Interviewer: The target is bacterial Tail protein X: MRTVKTLSGDTWDVIAWRIWGDGADQAHMADLVDANPQHIDTAIFAGNVEIIVPEVEDAEPVSIPPWRQ

The starting minibinder is: MSVEEILERLEELAEEAEELLEEPPEDPEEVVERAEEIVEELRELISELEAIPGMSVEDLRKPIRRVIAIASFLIGNYGPGAEEYKYRQ

The two are predicted to dock like this:
Amino acid sequence: MRTVKTLSGDTWDVIAWRIWGDGADQAHMADLVDANPQHIDTAIFAGNVEIIVPEVEDAEPVSIPPWRQ
Amino acid sequence: MSVEEILERLEELAEEAEELLEEPPEDPEEVVERAEEIVEELRELISELEAIPGMSVEDLRKPIRRVIAIASFLIGNYGPGAEEYKYRQ
Repeated sequence: MRTVKTLSGDTWDVIAWRIWGDGADQAHMADLVDANPQHIDTAIFAGNVEIIVPEVEDAEPVSIPPWRQ
Repeated sequence: MSVEEILERLEELAEEAEELLEEPPEDPEEVVERAEEIVEELRELISELEAIPGMSVEDLRKPIRRVIAIASFLIGNYGPGAEEYKYRQ
């Protein structure tokens, strides 16, 4: 199980970018939030919070999530 | 609040977040302010949901996730520190 630690002020998109770089898309971010249900209501993180990194397939958007449309 | 009322407001928040994402105001401070208001309201709805016997966040996880993912994205991309975080690594 892979985890990363937040920096103070991180948002979900910044964390996803740190994990996957420019390859992060909305499906990656949805999987990231889903992997961390204890943080479902956090928009801005404090520092040193442990975030679980989900296993995702290489760059394979199967369908467009509703929030991408 | 009842579950039905909570769900209705949650869906309204999701729509507000999506509209803000697709047609943001010109002022980035206004985008952040509105996104922060959405997060605050989401947290209140979650508190009300958890107060209902037999209910939990899991029952409405999809719309809740949709709201927080969009709001977090907006704050991160329109917030005063966005540029600094992108170059911090």

Designer: Every structure and outcome here is computed, and none has been confirmed by experiment.

Interviewer: What does G76->L do in the first trial?

Designer: Predicted binding is far weaker. The binder's G76, in helix 3, only grazes target T11 and D13, and with leucine the complex cannot be modelled reliably. There may be little room for a side chain here.

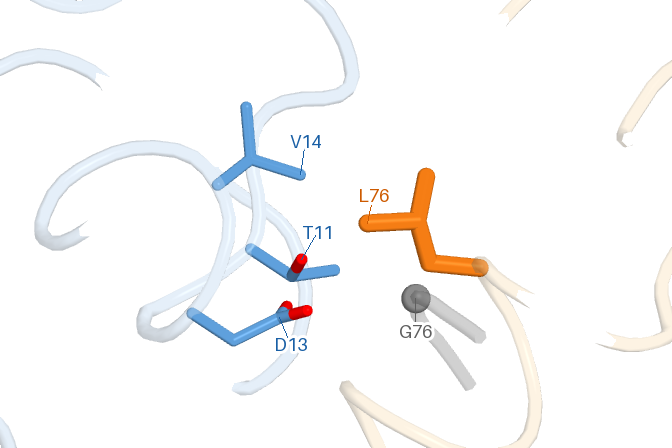
G76->L beside target T11, D13 and V14, with the old residue gray, the new one orange and the target's residues blue. Dashes in these pictures mark polar contacts in a single prediction; only those that persist from model to model count as bonds in the text.

Interviewer: What about R61->A + A69->I + Y85->F?

Designer: Together they are expected to enhance affinity greatly, and this becomes the incumbent. In helix 3, A69 hardly reaches target M29, whereas isoleucine nestles against M29, V33 and W67, a hydrophobic patch. That plausibly helps, though no trial isolates it. The other mutations give up a glancing contact with target D34 and, in the binder's tail, contacts with target S8 and V14.

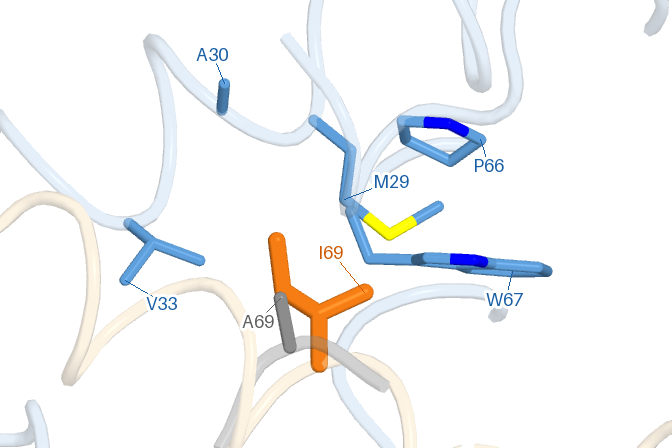
A69->I with target M29, V33 and W67.

Interviewer: Building on that, V39->A + I68->L + Y87->F?

Designer: Predicted affinity falls. Position 39, in helix 2, is marginal either way. Leucine at 68, in helix 3, trades target D41 for W12. In the tail, phenylalanine lacks the hydroxyl that bonds to target D13, and it also leaves W17. Any of these could contribute.

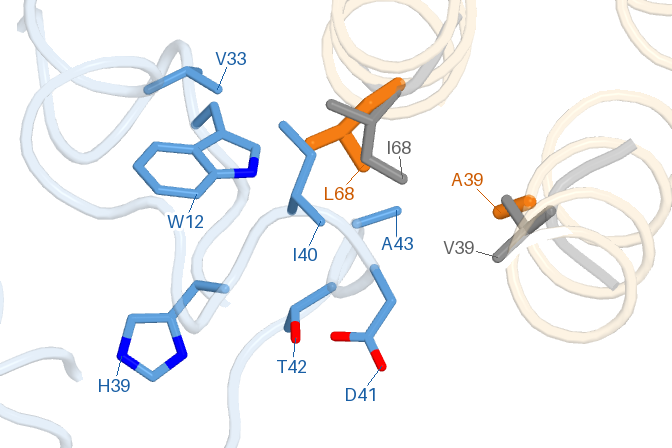
I68->L + V39->A with target W12, I40, D41 and A43.

Interviewer: And S72->Q alone?

Designer: It is expected to reduce affinity sharply. This helix 3 serine hydrogen-bonds to the target backbone at W12 and A43. Glutamine keeps the W12 bond and adds one to T11, but loses the A43 bond. A short side chain seems to fit this spot better.

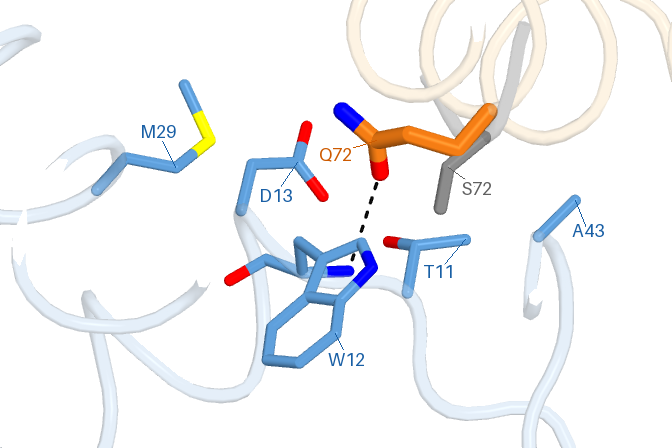
S72->Q with target T11, W12 and A43.

Interviewer: How does L21->A + R65->I + I68->S fare?

Designer: Binding is predicted to be much weaker. Shortening L21, in helix 1, removes its contact with target W67. In helix 3, isoleucine cannot keep R65's salt bridge to target D34 or its hydrogen bond to the Q69 backbone. Serine at 68 swaps nonpolar packing along target I40 to A43 for hydrogen bonds to W12 and I40.

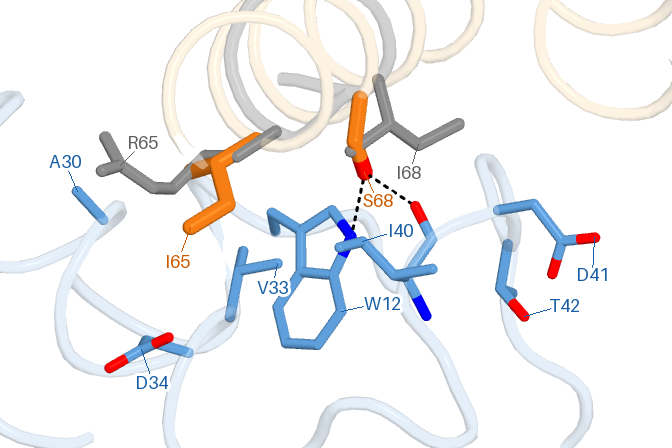
R65->I + I68->S with target W12, V33, D34 and I40.

Interviewer: What happens with just R65->M?

Designer: Predicted binding weakens. Methionine lies against target V33, D34 and I40, but makes neither the salt bridge nor the backbone bond. It apparently imitates only the nonpolar stem of arginine.

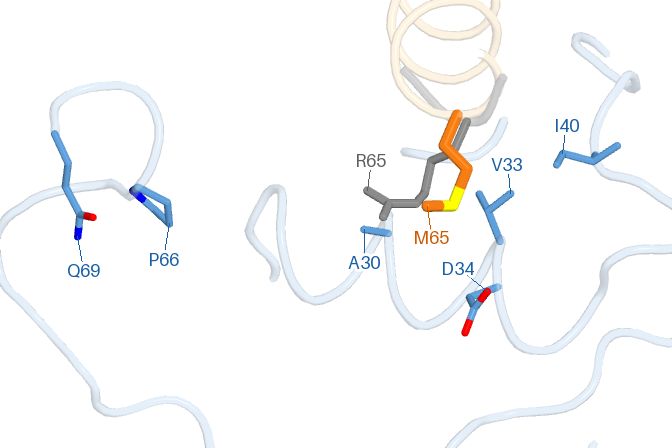
R65->M with target V33, D34, I40 and Q69.

Interviewer: And R65->P + I68->S?

Designer: A large drop in affinity is expected. Proline retains only target V33 and may distort helix 3, while serine again replaces packing with hydrogen bonds. Their effects cannot be separated.

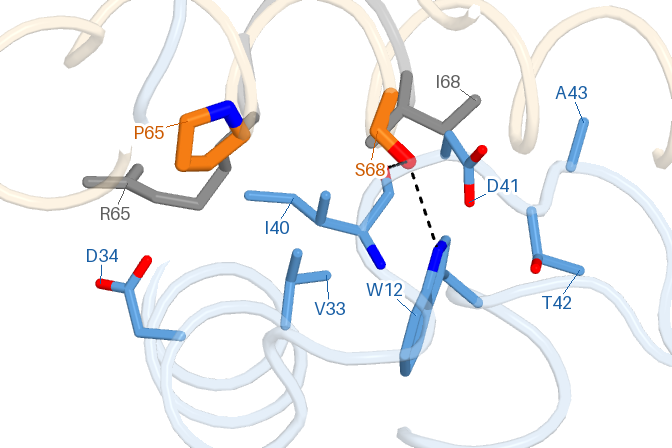
R65->P + I68->S with target W12, V33, D34 and I40.

Interviewer: What about an aromatic ring, R65->F?

Designer: Modelled binding is far weaker. The ring touches target A30, V33, D34 and I40, but arginine's polar interactions are gone, suggesting that covering this surface is not enough.

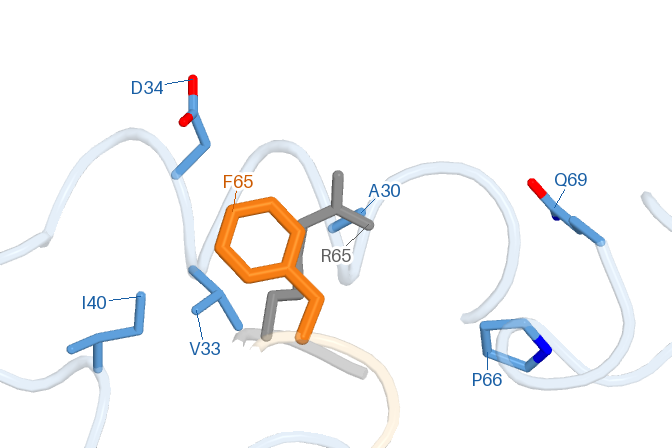
R65->F with target A30, V33, D34 and I40.

Interviewer: What does the charge reversal E18->K do?

Designer: Predicted affinity is about the same, so the incumbent stays. E18, in helix 1, rests on target W67 and pairs with R68; lysine does neither. That salt bridge looks dispensable, although a new one between binder R88 and target D13 may compensate.

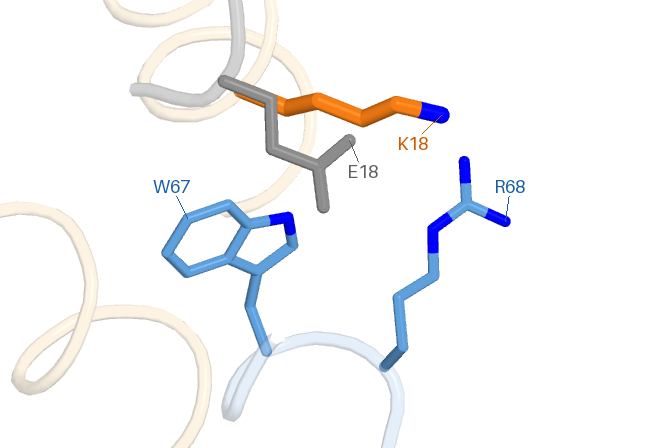
E18->K with target W67 and R68.

Interviewer: How about I68->M + I70->F?

Designer: The pair is expected to reduce affinity substantially. Methionine gains target W12 but loses I40. Position 70, also in helix 3, meets target W67 with either side chain, while binder I69 loses that contact. The new shapes may disturb the fit.

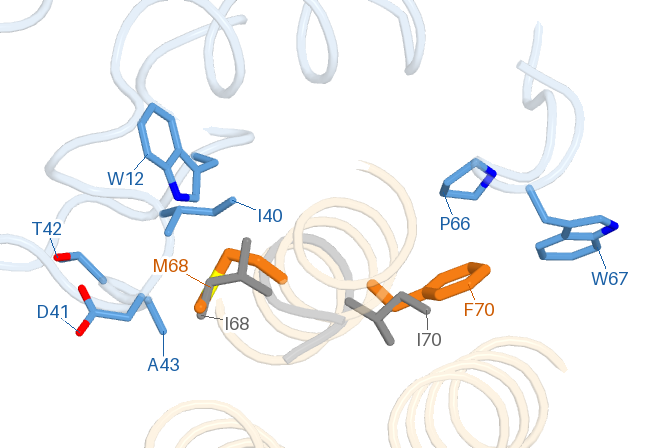
I68->M + I70->F with target W12, I40 and W67.

Interviewer: And E18->R + V39->A + R65->A?

Designer: Predicted binding drops steeply. Arginine at 18 leaves target W67 and R68, position 39 stays marginal, and alanine at 65 reaches only target V33. Since lysine is tolerated at 18, losing R65 is the likeliest cause, though it is not isolated here.

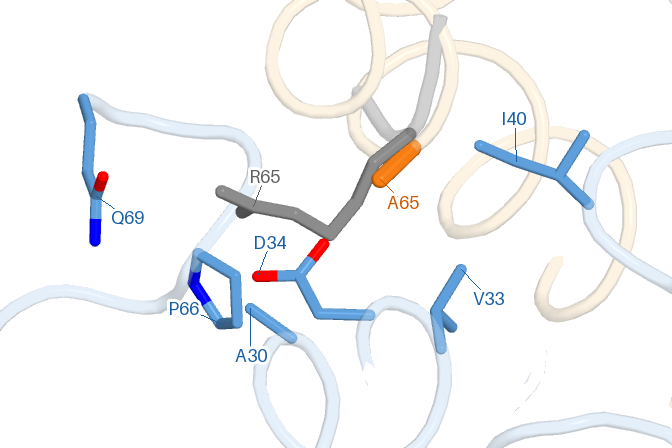
R65->A with target V33, D34 and Q69.

Interviewer: What comes of R65->K + G76->R?

Designer: Much weaker binding is predicted. Lysine preserves the salt bridge to target D34 but not the Q69 backbone bond. Arginine at 76 presses against target T11, D13 and V14. Bulk there may be the problem, as with leucine, so lysine's own effect remains unknown.

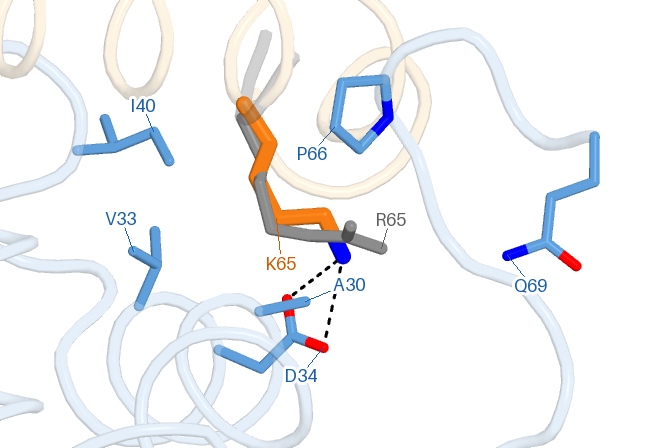
R65->K with target V33, D34 and Q69.

Interviewer: And S72->E?

Designer: It is expected to reduce affinity severely, and no trustworthy binding arrangement emerges. Glutamate is longer than serine and cannot donate a side-chain hydrogen bond, so it probably suits the backbone at target W12 and A43 poorly.

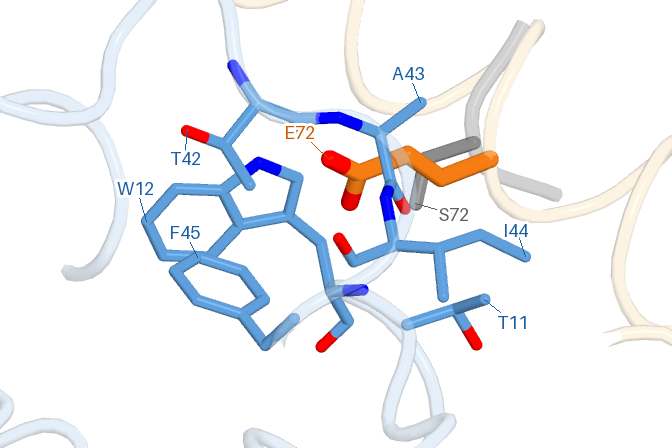
S72->E, laid onto the earlier design's pose, with target W12, T42 and A43.

Interviewer: What about R65->L + S72->M?

Designer: Again predicted binding is far weaker, and the binder's placement is too uncertain to read contacts. Both side chains are nonpolar, so presumably R65's bridge to target D34 and S72's hydroxyl bonding are lost.

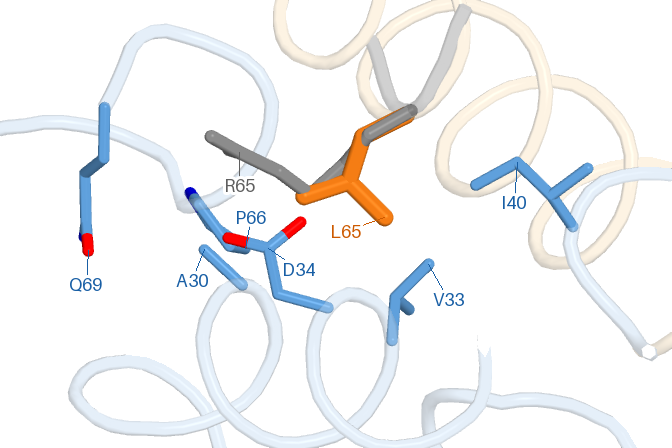
R65->L, laid onto the earlier design's pose, with target V33, D34 and Q69.

Interviewer: How does I68->L + Y87->A compare with the incumbent?

Designer: Expected affinity is lower. Leucine picks up target W12 but leaves D41 and T42, and alanine abandons target D13 and W17. Both trials with leucine at 68 also remove Y87, so either position could be responsible.

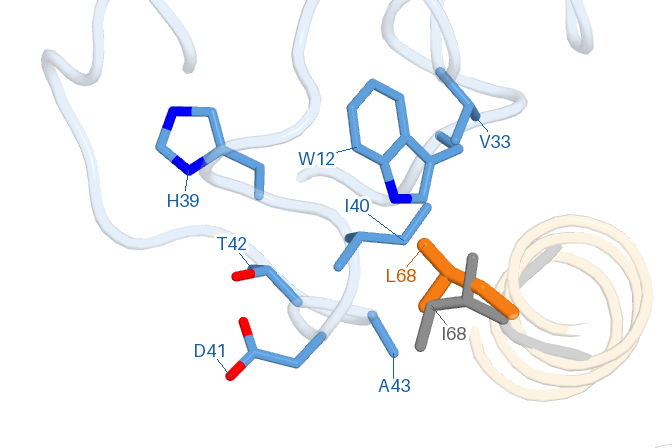
I68->L with target W12, I40, D41 and T42.

Interviewer: And A61->R + F73->Y?

Designer: Predicted binding is stronger, making this the new incumbent. Both sit in helix 3. The restored R61 forms a salt bridge with target D34, which A61 does not contact steadily. F73 rests on target D13, while tyrosine also meets M29, P66 and W67 and hydrogen-bonds to D25. Each offers an acidic residue a partner, so either or both may help.

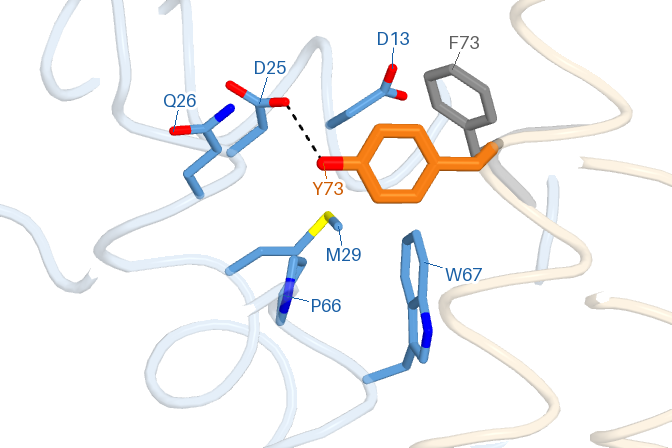
F73->Y with target D13, D25, M29 and W67.

Interviewer: On that design, what does I70->L do?

Designer: It is expected to enhance affinity, and it is carried forward. Both isomers lie against target W67, so the contacts do not explain the gain. Leucine's greater preference for helices is one possibility.

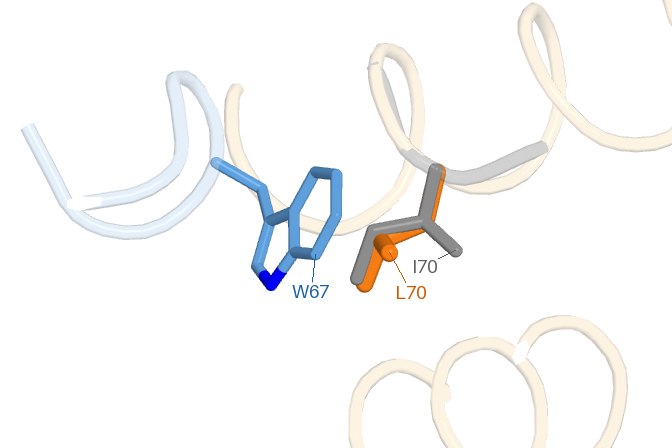
I70->L with target W67.

Interviewer: What about A71->I + Y87->S + Q89->I?

Designer: Modelled affinity falls heavily. Position 71, in helix 3, only skims target A43 before and after. Serine gives up Y87's contacts with target V14 and W17, though isoleucine at the tail's tip now reaches W17. Binder S72 also loses its bond to target A43, so the cause may lie in helix or tail.

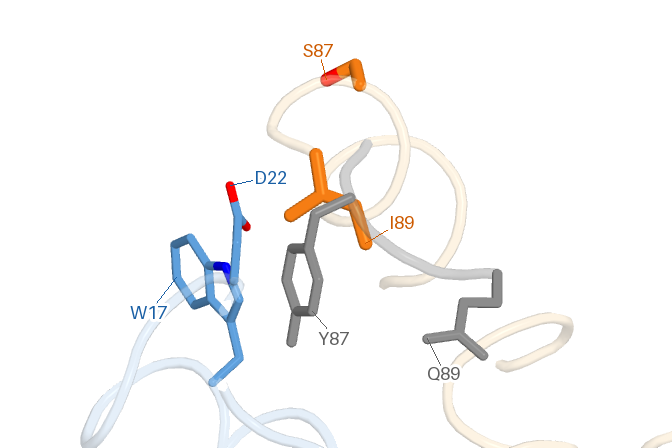
Y87->S + Q89->I with target W17 and D22, the old binder laid onto the new pose.

Interviewer: Which design is best overall?

Designer: The incumbent carrying A69->I + I70->L + F73->Y + Y85->F, with R61 restored. Its interface is confidently modelled, and its predicted binding is far stronger than the starting design's.

Its sequence is: MSVEEILERLEELAEEAEELLEEPPEDPEEVVERAEEIVEELRELISELEAIPGMSVEDLRKPIRRVIILASYLIGNYGPGAEEFKYRQ

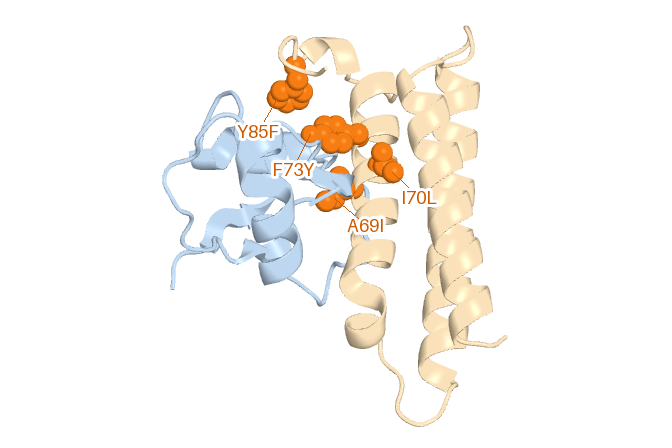
The whole final complex, target pale blue and binder pale orange, with side chains that differ from the start as orange spheres.

Interviewer: So what does this target want from a binder?

Designer: The predictions favor an interface carried by helix 3. They favor arginine at 65, with its stem on target V33 and its charge beside D34, and a small serine at 72, bonding to the target backbone at W12 and A43. Leucine is preferred to isoleucine at 70, against target W67.

Evidence from combined mutations also supports isoleucine at 68 along target I40 to A43, isoleucine at 69 against target V33 and W67, arginine at 61 near target D34, tyrosine at 73 reaching target D25, and tyrosine at 87 on target W17. The charge at 18 seems to matter little.

The predictions argue against nonpolar replacements for R65, longer side chains at 72 and bulk in place of G76.